Target: Anti-sigma factor antagonist, from unclassified Spirochaetota, MVMRMKVSSEKKEKYTLISVKGTLSIENISPFEALLNKTVEEKSHILIDLSELTFIDSSSLGIIVVYFTKSERNERNFALLNVNPDIMQMFRITGLDKRIKIFRDDREAEAALGLGS

Starting design, a 92-residue minibinder: MSKKKLEAAQELRSLINKVLDNGGKVSFEEYAEELKEIMSKFEDIITDAEKELLQKLLDAMSDYVENGDDSIDEIIKLMFKVLGLFVEEIKQ

Every structure and every verdict on binding below was computed from a modelled interface; none was measured.

### Step 1: D73Y + V87L

Predicted affinity for the target after D73Y + V87L was far lower, so the starting design remained the best design so far. On helix 4, the binder's Asp73 had packed on the target's Val66 and formed a salt bridge with its Lys70, while Val87 had packed on the target's Ile93. The model could not place the variant reliably, so its new contacts are unknown. One plausible factor is that Tyr73, being uncharged, could not replace the salt bridge to Lys70.

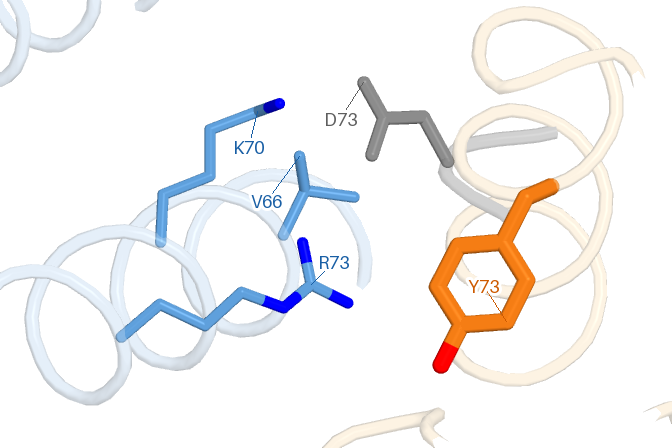
D73Y, with the old side chain gray, the new one orange and the target's Val66, Lys70 and Arg73 blue, on the earlier design's pose. These views use one predicted model apiece and draw its polar contacts as dashes; only those that persist from model to model count as bonds in the text.

### Step 2: D69E + G84H

There was reason to expect that D69E + G84H made binding to the target much weaker, and neither change was kept. Loop residue Asp69 had only grazed the target's Arg73, and Glu69 made no steady contact. Gly84, on helix 4, had used its backbone to hydrogen-bond the target's Ser58. His84 packed on Ser58 and Met90 instead, but that hydrogen bond disappeared, as did the one from Phe80's backbone to Ser58 and Phe80's packing on Leu61 and Gly62. Histidine is far bulkier than glycine, which may have disturbed a close approach.

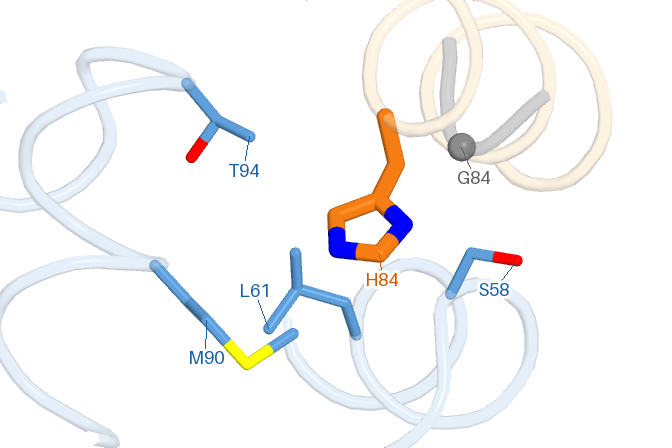
G84H beside the target's Ser58, Leu61, Met90 and Thr94.

### Step 3: L20R + K81L

Assessed with L20R + K81L, the binder was predicted to fall far short of the best design so far, which stayed unchanged. Leu20, on helix 1, had packed on the target's Val65 and Arg99; Lys81, on helix 4, had made only slight contact with Ser59. No dependable placement emerged for the variant. A likely problem is Arg20, which would bring a positive charge towards the target's own Arg99 and a nonpolar valine.

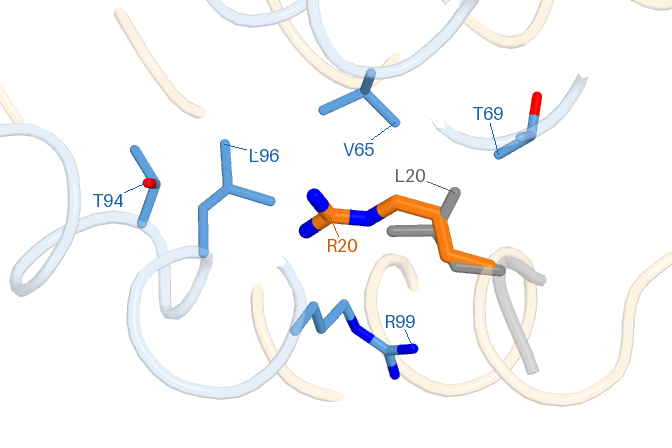
L20R near the target's Val65, Thr69, Thr94, Leu96 and Arg99, on the earlier design's pose.

### Step 4: F80Q + E88V

The F80Q + E88V variant bound the target far worse, according to the prediction, and was set aside. Phe80, on helix 4, had packed on the target's Leu61, Gly62, Val65, Thr94 and Leu96, with its backbone hydrogen-bonded to Ser58. Glu88 had touched Met90 only lightly. The variant's position could not be modelled with confidence. Polar Gln80 was probably a poor match for such a largely nonpolar surface, although E88V was not tested separately.

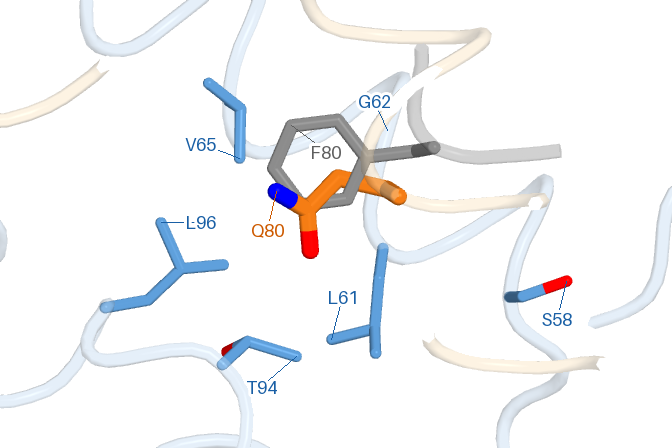
F80Q near the target's Ser58, Leu61, Gly62, Val65, Thr94 and Leu96.

### Step 5: R13Y + N17E

Where R13Y + N17E was made, this binder's predicted affinity slipped, and the starting design still led. Both positions lie on helix 1. Arg13's side chain had hydrogen-bonded the backbone of the target's Ile93 while packing on Thr94; Tyr13 packed on Thr94 and Gly95 without that bond. Asn17 had hydrogen-bonded Arg99 through both backbone and side chain, whereas Glu17 hardly met it. The lost hydrogen bonds may explain the decline, but the two changes cannot be separated.

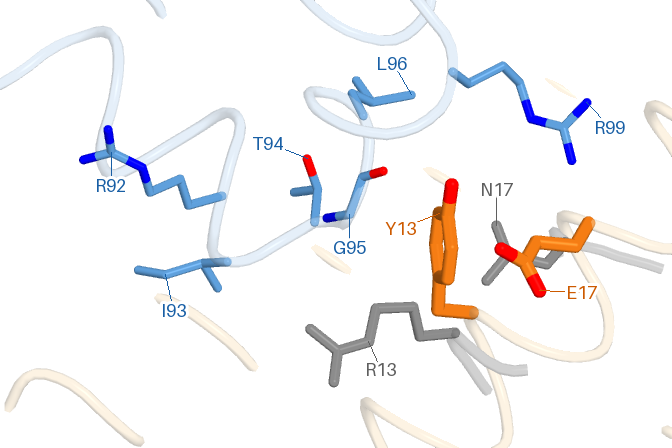
R13Y + N17E near the target's Arg92, Ile93, Thr94, Gly95, Leu96 and Arg99.

### Step 6: L83Q + E88R

Relative to the best design so far, L83Q + E88R made the binder a poorer predicted binder of the target, and it was not carried forward. On helix 4, Leu83 had packed on the target's Thr94, and Gln83 did the same. Glu88's faint contact with Met90 vanished with Arg88. So little changed that the contacts do not explain the decline.

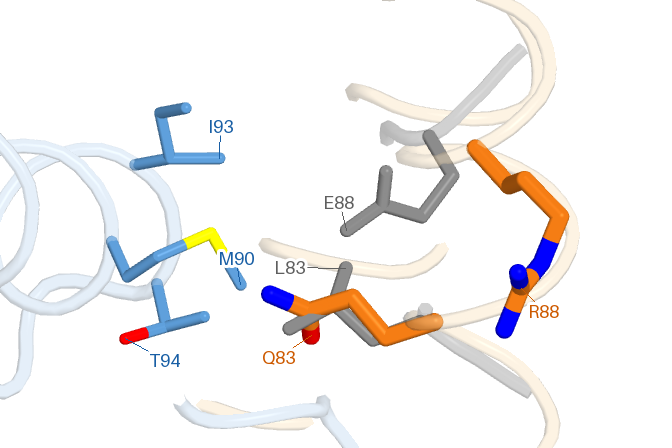
L83Q + E88R near the target's Met90, Ile93 and Thr94.

### Step 7: L83E + V87L

Predicted affinity for the target after L83E + V87L was about unchanged, and the starting design was retained. Glu83 scarcely met Thr94, where Leu83 had packed, while Leu87 kept Val87's packing on Ile93. Elsewhere, Arg13's side chain moved its hydrogen bond from the backbone of Ile93 to that of Thr94, Phe80's backbone lost its bond to Ser58, and Lys91 stopped packing on Ile93. Why these losses carried no clear predicted cost is not evident from the contacts.

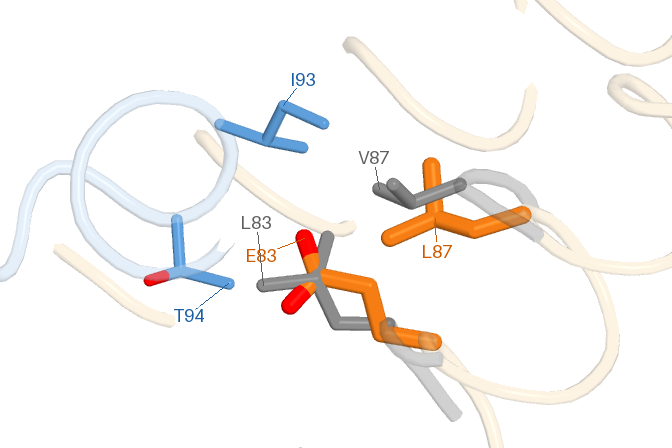
L83E + V87L near the target's Ile93 and Thr94.

### Step 8: N17H + K91A

There was reason to expect that N17H + K91A made binding to the target stronger, and the pair became the best design so far. His17 kept both of Asn17's hydrogen bonds to Arg99, added one from its side chain to the backbone of Thr94, and packed on Gly95 and Arg99. Ala91, on helix 4, gave up most of Lys91's packing on Ile93, and Phe80 lost Leu61. Histidine is larger than asparagine and still able to hydrogen-bond, which may have helped, though the pair was judged together.

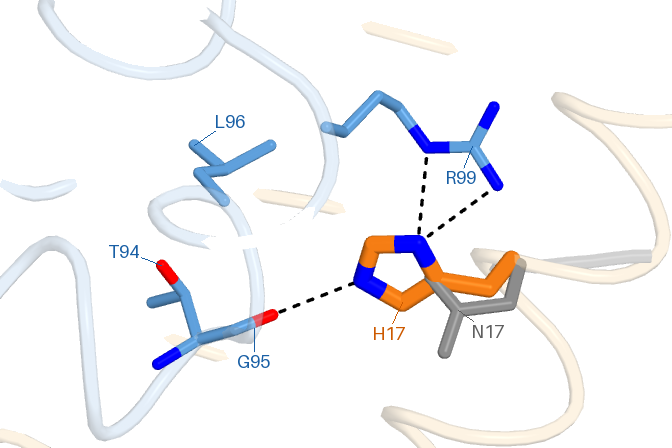
N17H near the target's Thr94, Gly95, Leu96 and Arg99.

### Step 9: L83T + A91Y

Assessed with L83T + A91Y, the binder was predicted to underperform the best design so far, which kept His17 and Ala91. Thr83 lost Leu83's packing on Thr94, perhaps because it is shorter. Tyr91 packed on Ile93, which Ala91 had only brushed, and the binder's Asp69 gained a salt bridge with the target's Arg73. Since L83E had also lost most of the Thr94 packing without a clear penalty, that loss alone is not a sufficient explanation.

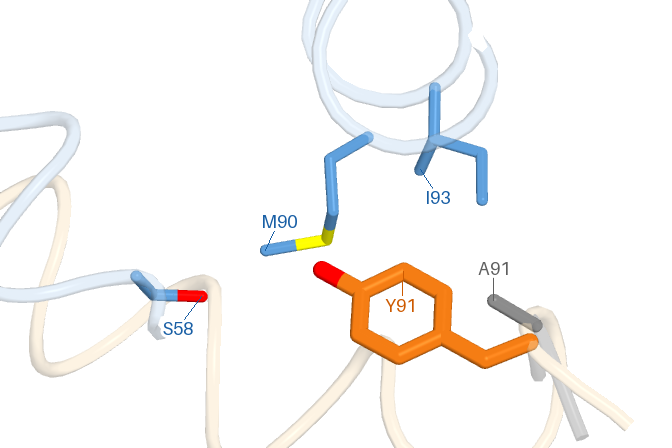
A91Y near the target's Ser58, Met90 and Ile93.

### Step 10: I76V + F80Y

The I76V + F80Y variant bound the target far worse, in the model's estimate, and was dropped. On helix 4, Val76 kept Ile76's packing on the target's Val65 and Val66. Tyr80 kept its backbone bond to Ser58 and its packing on Gly62 and Val65, but lost Thr94 and Leu96. His17 lost all its hydrogen bonds to Thr94 and Arg99. Tyrosine's added hydroxyl may have suited this mostly nonpolar surface poorly.

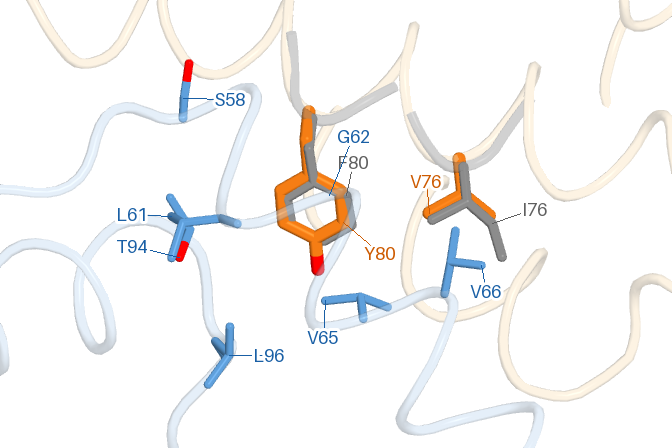
F80Y + I76V near the target's Ser58, Leu61, Gly62, Val65, Val66, Thr94 and Leu96.

### Step 11: R13Y + L83M

Where R13Y + L83M was made, this binder's predicted affinity was roughly preserved, and the best design so far stood. Tyr13 lost Arg13's hydrogen bond to the backbone of Ile93 but still packed on Thr94, as did Met83. Asp69 gained a salt bridge with the target's Arg73 and Phe80 regained Leu61, while Leu20 lost Val65. Methionine, nonpolar like leucine, was a mild substitution.

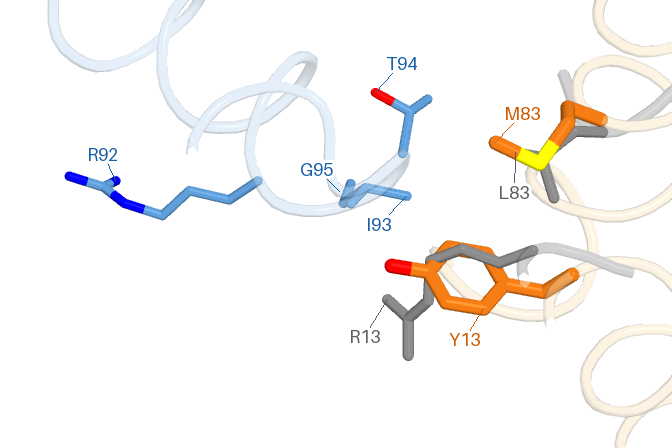
R13Y + L83M near the target's Arg92, Ile93, Thr94 and Gly95.

### Step 12: H17D + I76M

Relative to the best design so far, H17D + I76M made the binder a much poorer predicted binder of the target, and it was rejected. Asp17 kept the backbone bond to Arg99 and formed a salt bridge with it, but lost His17's contacts with Thr94 and Gly95. Met76 only skimmed Val65 and Val66. Leu20 also lost Val65, Phe80's backbone lost Ser58, and Arg13 came near the target's like-charged Lys98. Asp17's smaller side chain may have contributed, but I76M could have too.

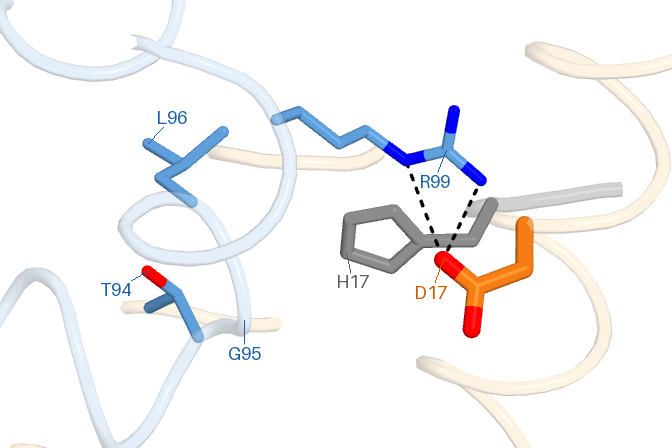
H17D near the target's Thr94, Gly95, Leu96 and Arg99.

### Step 13: L20Q + F80Y

Predicted affinity for the target after L20Q + F80Y was greatly reduced, and neither change was adopted. Gln20 packed on and hydrogen-bonded Arg99 but lost Val65. Tyr80 kept Val65 and Leu96, losing Gly62, Thr94 and the backbone bond to Ser58. His17's hydrogen bonds also vanished. New salt bridges from Asp69 and Asp73 to the target's Arg73 evidently did not compensate in the prediction. Both changes added polarity where nonpolar packing had been, a plausible shared weakness.

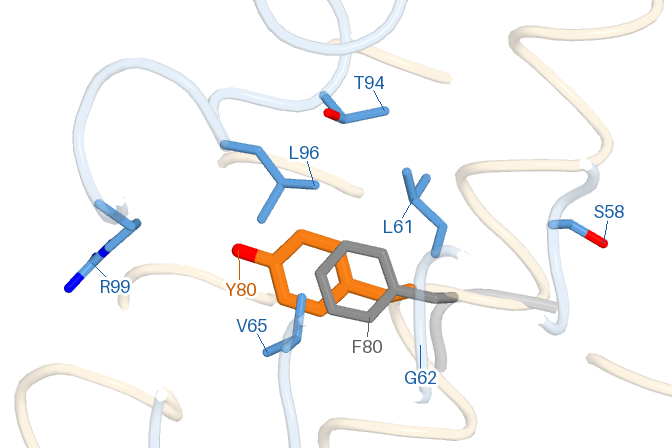
F80Y near the target's Ser58, Leu61, Gly62, Val65, Thr94, Leu96 and Arg99.

### Step 14: F80I + E88R

There was reason to expect that F80I + E88R made binding to the target neither clearly stronger nor weaker, so the best design so far was kept. Ile80 packed on Leu61, Gly62, Val65 and Leu96, though it lost Thr94 and the backbone bond to Ser58. Arg88 lost Glu88's side-chain hydrogen bond to the backbone of Ser58, while Lys81's backbone gained a bond there. Isoleucine's nonpolar character probably made it a workable stand-in for phenylalanine.

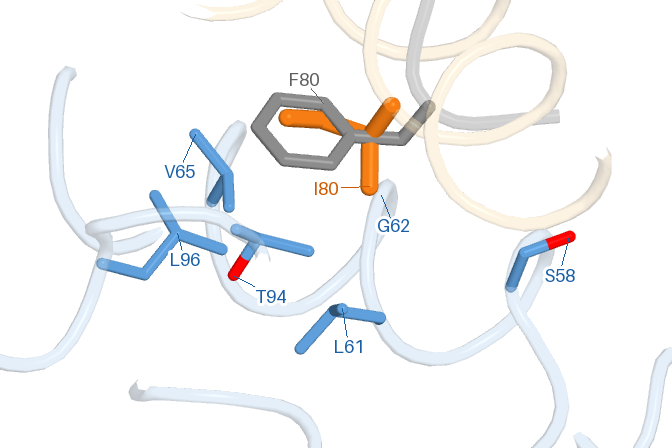
F80I near the target's Ser58, Leu61, Gly62, Val65, Thr94 and Leu96.

### Step 15: D44G + D69G

Assessed with D44G + D69G, the binder was predicted to outperform the best design so far, and both changes were carried forward. Both sit in loops. Residue 44 had no steady target contact before or after, and Asp69's slight touch on Lys70 disappeared. Ala91 now packed on Ile93, but these contacts do not adequately explain the gain.

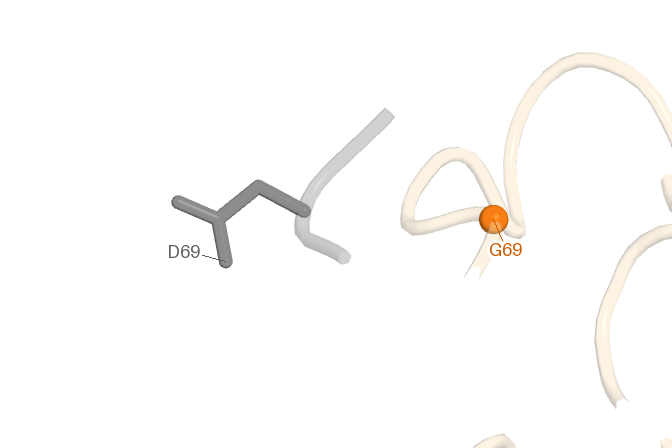
D69G, with the old binder laid onto the new pose and no target residue close enough to be drawn.

### Step 16: H17W + D73W

The H17W + D73W variant bound the target worse, by prediction, and was not kept. Trp17 packed on Val65, Gly95, Leu96 and Arg99 and kept a side-chain bond to the backbone of Thr94, but lost both hydrogen bonds to Arg99. Trp73 packed on Val66, Thr69, Lys70 and Arg73, giving up Asp73's salt bridge with Lys70. The added packing may not have repaid these lost polar contacts.

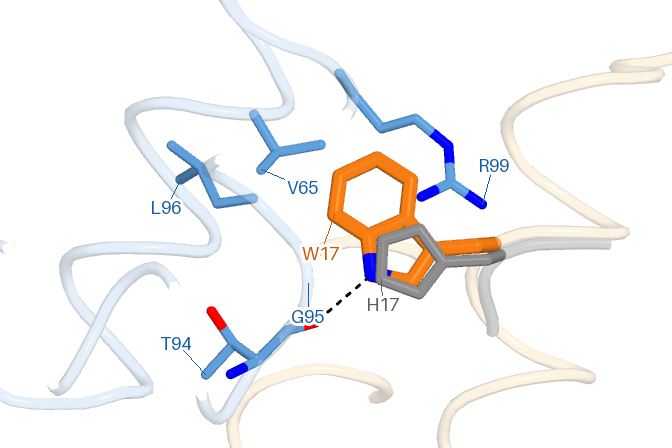
H17W near the target's Val65, Thr94, Gly95, Leu96 and Arg99.

### The final design

The overall best was the design from step 15, carrying N17H + K91A + D44G + D69G and predicted to bind better than the start.

Final design: MSKKKLEAAQELRSLIHKVLDNGGKVSFEEYAEELKEIMSKFEGIITDAEKELLQKLLDAMSDYVENGGDSIDEIIKLMFKVLGLFVEEIAQ

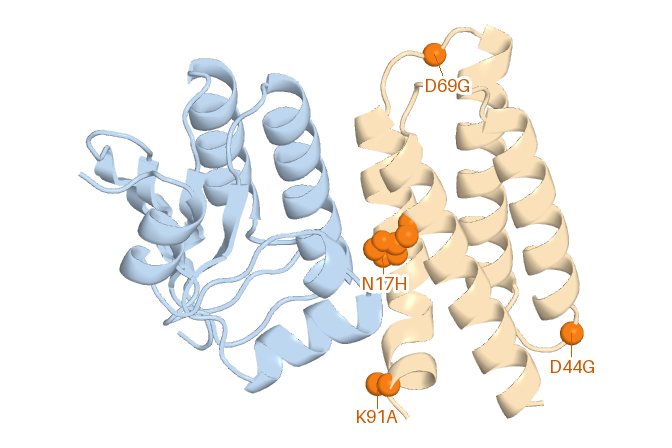
The whole final complex, with the target pale blue, the binder pale orange and the side chains that differ from the start as orange spheres.

### What this target wants from a binder

The predictions favor two binder helices working together. On helix 4, position 80 needs a nonpolar side chain against Leu61, Gly62, Val65 and Leu96: Phe served well and Ile seemed tolerable, while pairs containing Gln or Tyr fared far worse. Ile76 adds packing on Val65 and Val66, though its replacements were never tested alone. Gly84 is best left small, with the caution that G84H was tried alongside D69E.

On helix 1, position 20 favors nonpolar Leu beside Val65; both pairs that made it polar or charged fell far behind. Position 17 favors His, which can reach Thr94 and Gly95 while hydrogen-bonding Arg99. Asp and Trp there came out worse, each with a partner change.

Charge matters at the edges. Asp73 pairs with Lys70, and both pairs that put an aromatic there lost ground. Asp21 pairs with Arg99 and Lys77 with Glu33; neither was varied, so keeping them is a sensible default rather than a tested rule.

Position 83 is less clear: Met and Glu appeared tolerable, Gln and Thr less so, always in pairs. Tyr13 also gave mixed results. Finally, glycine in the loops at 44 and 69 accompanied a predicted gain without a visible contact reason, a reminder that the interface does not explain everything.